The binder covered the outer face of a β-sheet, together with its bordering loops and a patch near the N-terminus, on a PaaI family thioesterase from Betaproteobacteria. This surface mixed small hydrophobic patches with polar and charged side chains. The structures and all effects on binding described here came from prediction, and none was measured.

Target sequence: MRFSDETLARHNANPLYRTTGIRLHSVFDGQAVSSLAPESSVCWPTPGQPHGGIVFTVMDTTMAFAALSNGEEGSGSATVDCSIQYTAPARQAPFQCQARTVSRTGRTAFVRAELVDAQGAVVALAQGTFRLFAPRAAAA

Starting sequence of the 82-residue minibinder: STIRFRFRAKESNSEEKMEKAVKKAKKLIEKAGLEDAVAFPANDHVFLNANDKDSAKRAYDIVMKELGDLLPANSAKRYSSD

This is the structural model for those sequences.
Amino acid sequence: MRFSDETLARHNANPLYRTTGIRLHSVFDGQAVSSLAPESSVCWPTPGQPHGGIVFTVMDTTMAFAALSNGEEGSGSATVDCSIQYTAPARQAPFQCQARTVSRTGRTAFVRAELVDAQGAVVALAQGTFRLFAPRAAAA
Amino acid sequence: STIRFRFRAKESNSEEKMEKAVKKAKKLIEKAGLEDAVAFPANDHVFLNANDKDSAKRAYDIVMKELGDLLPANSAKRYSSD
Repeated sequence: MRFSDETLARHNANPLYRTTGIRLHSVFDGQAVSSLAPESSVCWPTPGQPHGGIVFTVMDTTMAFAALSNGEEGSGSATVDCSIQYTAPARQAPFQCQARTVSRTGRTAFVRAELVDAQGAVVALAQGTFRLFAPRAAAA
Repeated sequence: STIRFRFRAKESNSEEKMEKAVKKAKKLIEKAGLEDAVAFPANDHVFLNANDKDSAKRAYDIVMKELGDLLPANSAKRYSSD
């Protein structure tokens, strides 16, 4: 499924995204794209470079949305495992994260992602395992 | 592999105009059947991802038409992730 502009705006209004500088741009067909224009408050200890935990956050959440794109509208997900390799200093914002579901077995999705800087250099790689949950039925 | 373009805006204080123009470009890209192409803003940049040369060229033309007033001519930089 594809996230509507309204759904994207709702996710982008969340406080985690607003305070870190993460934005979700597309969720479609097992893929998701986010950007990270890091707020100065999350660039510690090195000015201009997002903390590694923030890099993890953009990659984890982008992979989760990639997994959700293969589920029903209103589905949830939980991260089972997320591994990241910090391959180069994240110095040249803004960054973009592209995630793609590699494989799905039942309610389990295996996802990969990369984070590239404004010059196109890869600064992080990630892979994760996500559990998908059906939408909560109102009548149930 | 993904073909990526980066465009830098002429004026950073035009963020609202850029957001509206990028949103319109995204809709036109979708209408043109370029389902894997994505245009989005970040800071004073616009990024465009596409899966192949034909999709990249067509999506590029849409971006330049909708955002040309906000982007310098020949400002786009093509790059790819490996």

In the starting model, the binder's sheet carried most of the contacts. Its Phe40 lay against target His25, Val33, Ser35 and Gln96, while its Ala42, His45 and Phe47 gathered around target Pro94. Each variant was made from the running best and compared with it.

The swap F40M, in the binder's second strand, was predicted to be harmful. Methionine kept contact with target His25 and Val33 but no longer reached Ser35 or Gln96, and binder Lys26 lost its hydrogen bond to the His25 backbone. A flexible chain probably covered this patch less well than a flat ring.

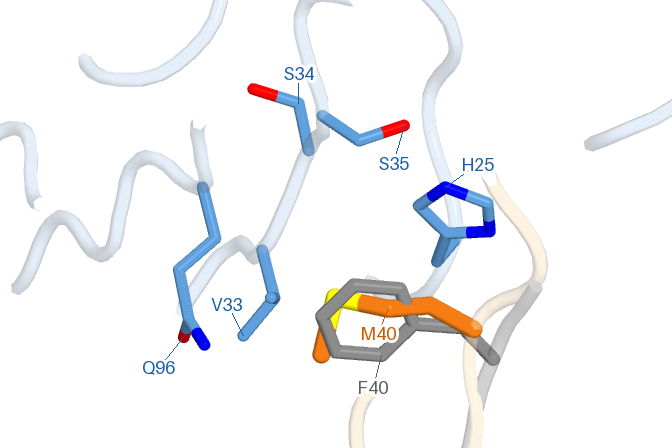
F40M beside target His25, Val33, Ser35 and Gln96, with the old side chain in gray, the new one in orange and target residues in blue. The close-ups each come from a single predicted structure, whose polar contacts are dashed; the text counts only contacts that most of the models share.

A variant combining R6Q and K77M ranked about level with the starting design. In the binder's first strand, Arg6 had hydrogen-bonded to target Gln119 and the Ala118 backbone, whereas glutamine only grazed Ala118. Met77, in the fourth strand, gained a contact with target Gln119, and binder Tyr79 lost its hydrogen bond to target Gln96. These changes may have offset one another, or each may have mattered little.

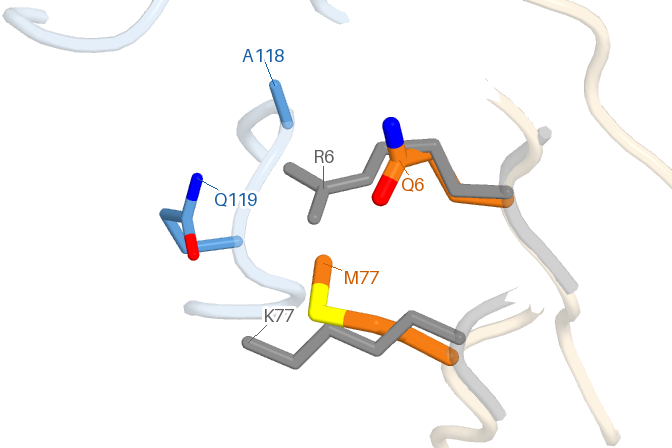
R6Q and K77M with target Ala118 and Gln119.

F40V made the design far less likely to bind, by the model. The complex could no longer be placed reliably. Short, branched valine presumably could not span the target surface that phenylalanine had covered, from His25 to Gln96.

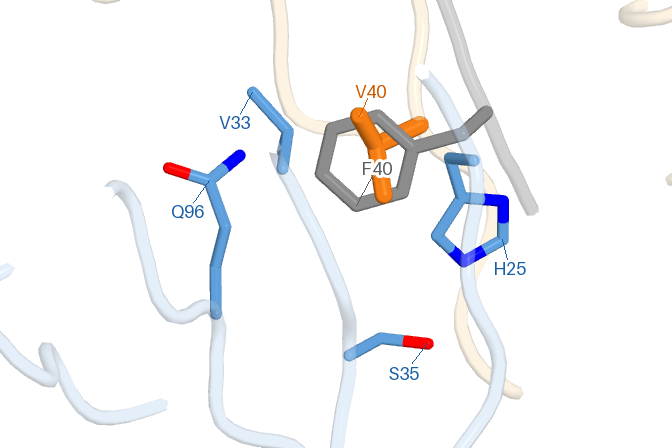
F40V with target His25, Val33, Ser35 and Gln96.

R4E, in the first strand, was predicted to impair binding severely. Arg4 had formed a salt bridge with target Glu114 and hydrogen bonds with Gln96 and Gln98, and the variant had no dependable binding position. The likely cause was that glutamate removed these hydrogen bond donors and brought a negative charge toward Glu114.

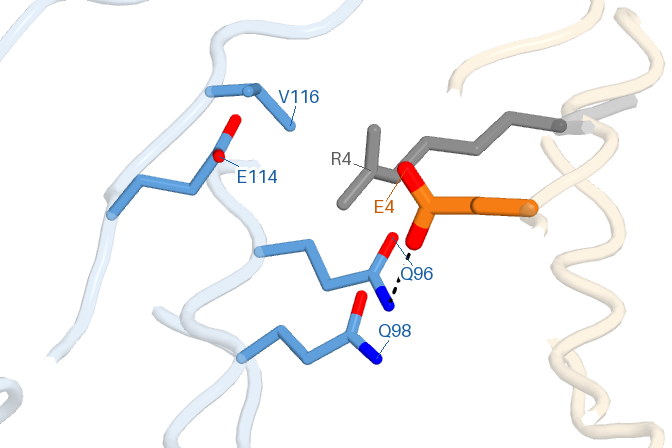
R4E with target Gln96, Gln98, Glu114 and Val116.

N43Q, in the loop after the second strand, gave a better predicted binder. Asparagine had only brushed target Ala37 and Pro94, whereas glutamine rested against both. Its extra methylene group apparently supplied the reach needed to meet these small nonpolar residues. The variant became the running best.

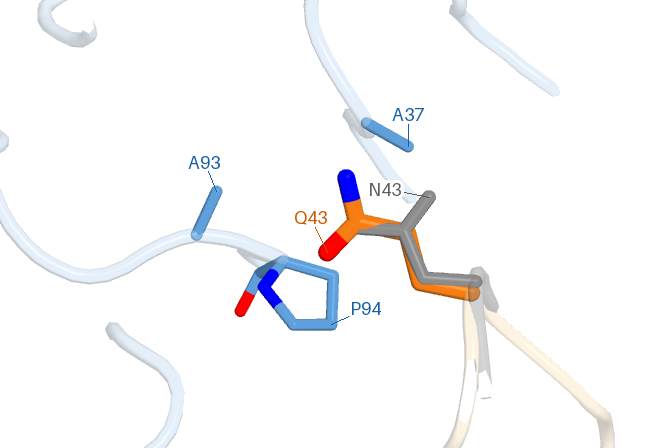
N43Q with target Ala37, Ala93 and Pro94.

At the binder's C-terminus, D82E was predicted to be harmless but brought no gain. Neither acidic side chain held a lasting contact with the target, so the added length had little to act on. The swap was not kept.

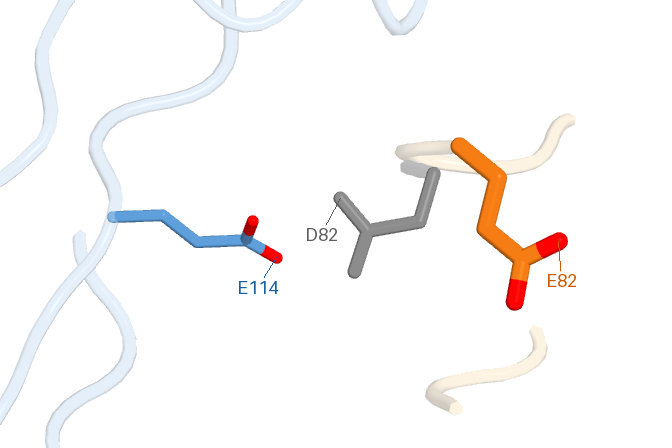
D82E with target Glu114.

F40V, now made in the design carrying Gln43, again ranked far worse. Valine touched only target His25, giving up Val33 and Gln96, and binder Thr2 and Arg4 lost hydrogen bonds to target Gln98 and Gln96, respectively. New contacts from binder Pro41, His45 and Phe47 did not compensate. The ring thus seemed to help position other parts of the interface.

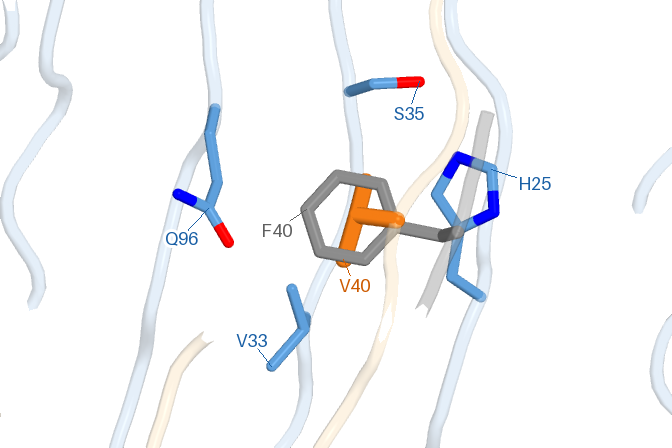
F40V in the Gln43 design, with target His25, Val33, Ser35 and Gln96.

K77Y left predicted binding essentially unchanged. Lysine had made only glancing contact with target Gln119, and tyrosine found no steady partner. An aromatic ring appeared to offer nothing at this edge of the interface, and Lys77 stayed.

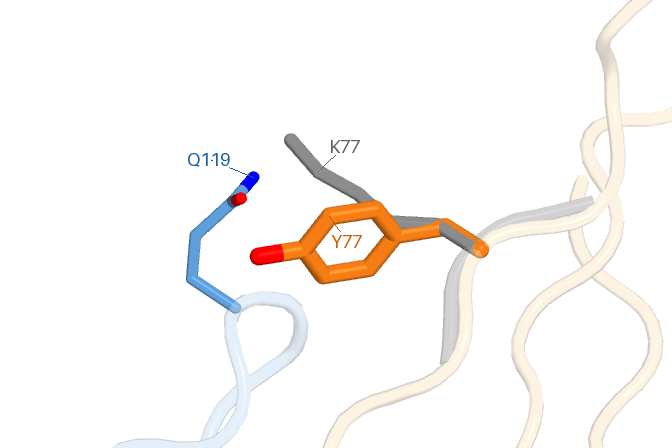
K77Y with target Gln119.

The swap E30Q, in the binder's first helix, also ranked about the same. Glu30 had lain against target Arg2 and formed a salt bridge with it, while neutral glutamine hardly reached it. The salt bridge from binder Lys27 to target Asp5 was lost as well. These peripheral ion pairs evidently counted for little, perhaps because water competes for exposed charges. Glu30 was retained.

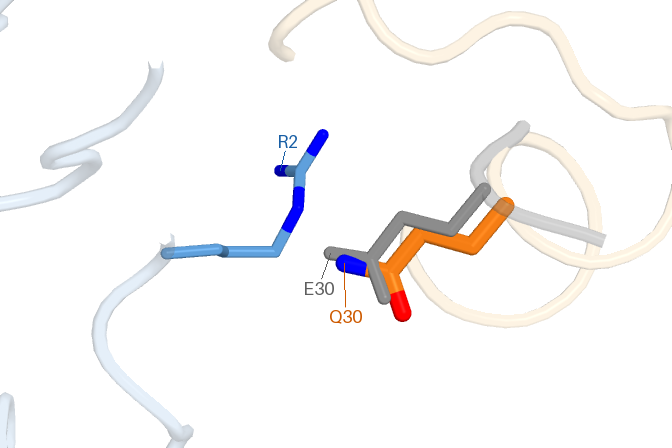
E30Q with target Arg2.

Y79L, in the binder's C-terminal loop, was predicted to be helpful. Leucine gave up tyrosine's hydrogen bond to target Gln96 but stayed against Gln119 and Gly120, and binder Lys77 gained a hydrogen bond to Gln119. A more compact hydrophobic side chain may have let the binder settle better against this target loop. Leu79 joined the running best.

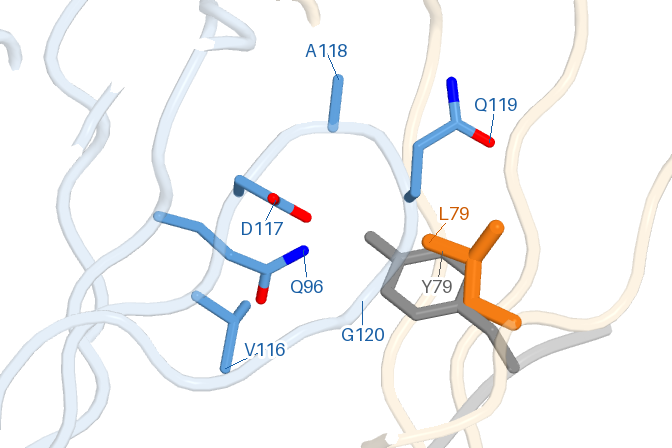
Y79L with target Gln96 and the stretch from Val116 to Gly120.

Together, E19D, E35D and Q43K made no appreciable difference to predicted binding. In the first helix, Asp19 preserved the salt bridge to target Arg23. In the loops, Asp35 stayed against target Phe28 and added a salt bridge to Arg2, while Lys43 kept target Ala37 but lost Pro94. Smaller gains and losses occurred elsewhere. The individual effects could not be separated, and none of the swaps was carried forward.

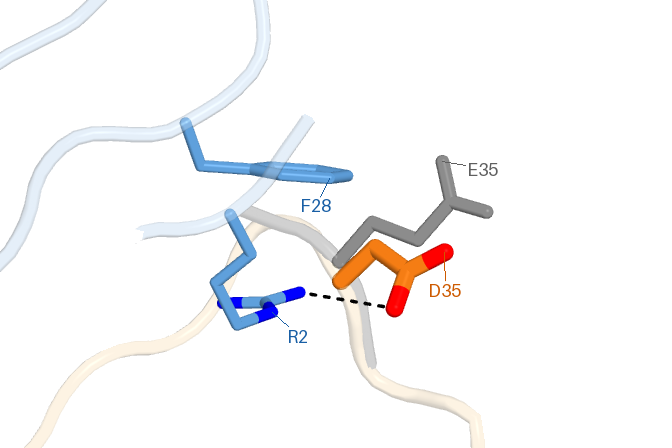
E35D with target Arg2 and Phe28.

F40S produced a poorer predicted binder. Serine retained only target His25, and although binder Pro41 and Phe47 picked up contacts, the salt bridges to target Asp5 and the hydrogen bond from binder Arg6 to target Gln119 disappeared. Loss of the ring's coverage was again a plausible cause. The contacts did not explain why serine cost less than valine had.

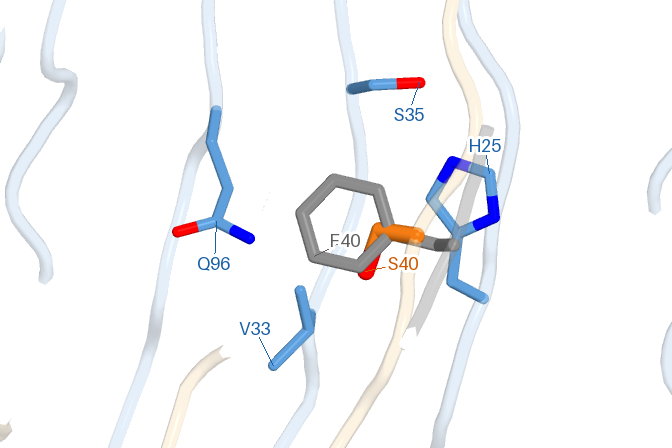
F40S with target His25, Val33, Ser35 and Gln96.

With F47I, in the third strand, the design ranked far worse. Phe47 had rested on target Pro94, and without it the model gave no trustworthy arrangement of the two chains. Aromatic faces stack well against proline rings, an interaction that isoleucine probably could not replace despite being hydrophobic.

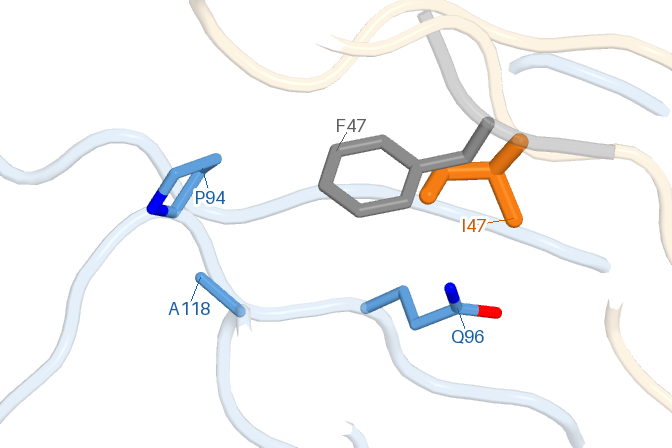
F47I, with the variant laid onto the earlier design's pose, beside target Pro94, Gln96 and Ala118.

D82L was predicted to be neutral. Unlike aspartate, leucine reached target Glu114 and Val122, and the backbone of binder Pro41 gained a hydrogen bond to target His25. However, binder Arg6 lost its bond to target Gln119, and binder Val38 left target Val33. Added contact at the chain end therefore gave no net benefit, and Asp82 remained.

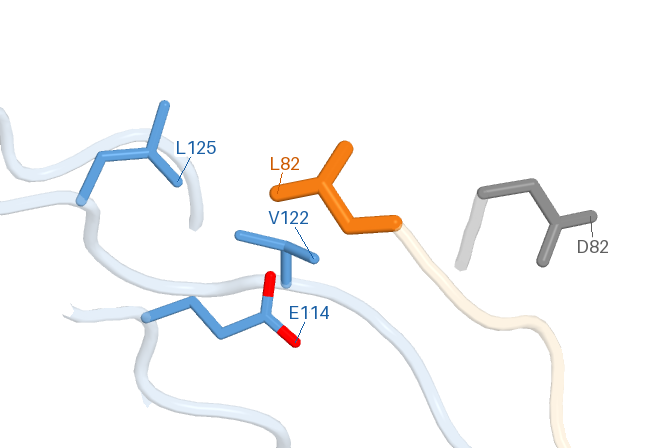
D82L, with the old binder laid onto the new pose, beside target Glu114, Val122 and Leu125.

F40Y was predicted to impair binding. Tyrosine kept target His25, Val33 and Gln96, also reached Ser35, and hydrogen-bonded to Gln96. Yet binder Lys26 lost its bond to the target His25 backbone, and binder Glu30 parted from target Arg2. Accommodating the hydroxyl may have shifted the binder or carried a cost for burying a polar group, though the contacts did not settle this.

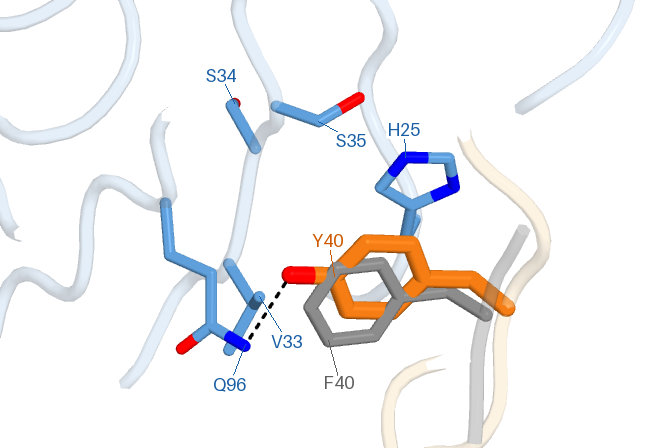
F40Y with target His25, Val33, Ser35 and Gln96.

The paired loop swaps N51D and S80P made the design more likely to bind, by the model. Asn51 had only skimmed target Gln31, Gln98 and Arg100, whereas aspartate formed a salt bridge with Arg100. Pro80 sat more closely against target Gly120 than serine had. Binder Ser81 gained hydrogen bonds to target Gln119, including one between backbones, while Lys77 lost its bond there. Charge pairing and a stiffer loop could both have contributed, and both swaps entered the running best.

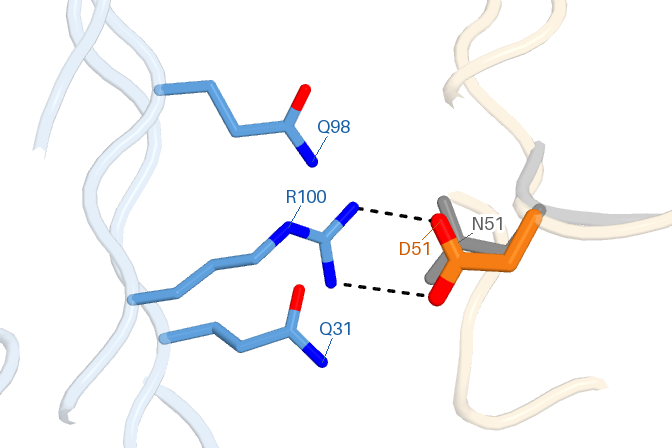
N51D with target Gln31, Gln98 and Arg100.

E35L ranked no differently from the running best. Leucine lay against target Phe28, as glutamate had, and its backbone formed a hydrogen bond with target Arg2. This loop position seemed to accept either acidic or hydrophobic side chains, and the variant was set aside.

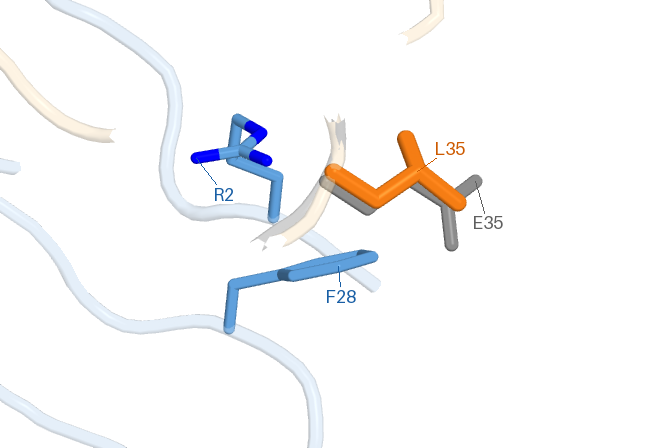
E35L with target Arg2 and Phe28.

D51V was predicted to be harmful. Valine lost the salt bridge to target Arg100 and made no lasting contact in its place. Binder Thr2 also lost its hydrogen bond to Arg100, Ser81 lost its bonds to target Gln119, and binder Asp36 came close to the like-charged target Asp29. Because Pro80 was still present, the result suggested that Asp51 was useful in its own right.

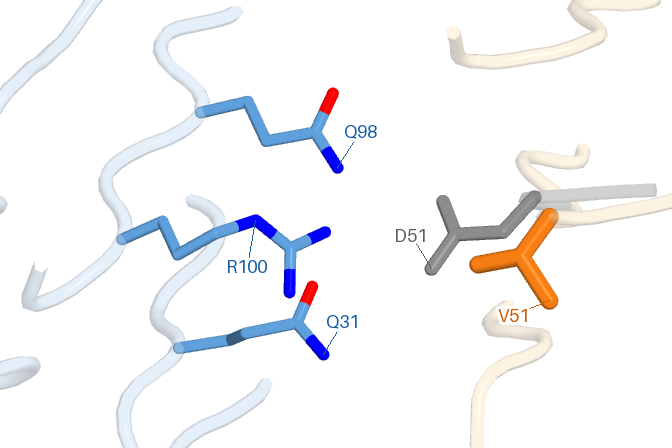
D51V with target Gln31, Gln98 and Arg100.

The combination of K23S, E35L and H45Y was predicted to improve binding. Ser23, in the first helix, made only marginal contact with target Asp5, as lysine had. Leu35 again met target Phe28 and Arg2. In the third strand, Tyr45 replaced histidine against target Pro94, and nearby Gln43 extended its contact to target Ala93. A larger aromatic face may have suited the proline, but no variant isolated that swap. Since E35L alone had been neutral, the gain probably involved at least one of the other two. All three were kept.

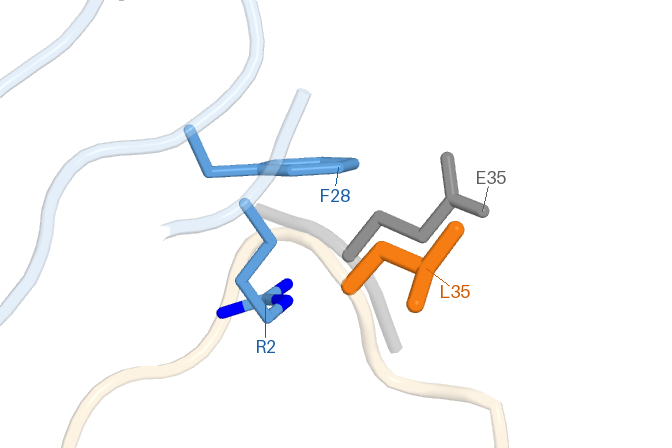
E35L with target Arg2 and Phe28.

This variant was the best overall. It carried K23S, E35L, N43Q, H45Y, N51D, Y79L and S80P, ranked far better than the starting design, and had a confidently predicted interface.

Final sequence: STIRFRFRAKESNSEEKMEKAVSKAKKLIEKAGLLDAVAFPAQDYVFLNADDKDSAKRAYDIVMKELGDLLPANSAKRLPSD

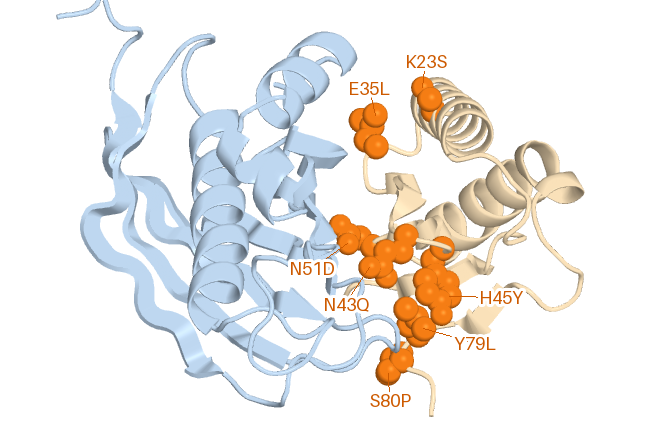
The final complex, with the target in pale blue, the binder in pale orange and side chains that differ from the start as orange spheres.

For this target, the predictions favored three anchors on the binder's sheet: Phe40 over target His25, Val33 and Gln96; Phe47 against target Pro94; and Arg4 linking target Glu114, Gln96 and Gln98. Around these, they favored an aspartate at binder position 51 facing target Arg100, a glutamine at 43 long enough to reach target Ala37 and Pro94, and a leucine at 79 against target Gln119 and Gly120. Ser23, Tyr45 and Pro80 were favored only as parts of combinations. The swaps tried at binder positions 30, 35, 77 and 82 made little predicted difference on their own. The changes to avoid, by the model, were replacing either anchoring phenylalanine with a nonaromatic residue, adding a hydroxyl to Phe40, reversing the charge at position 4, and exchanging the acid at position 51 for a hydrophobic side chain.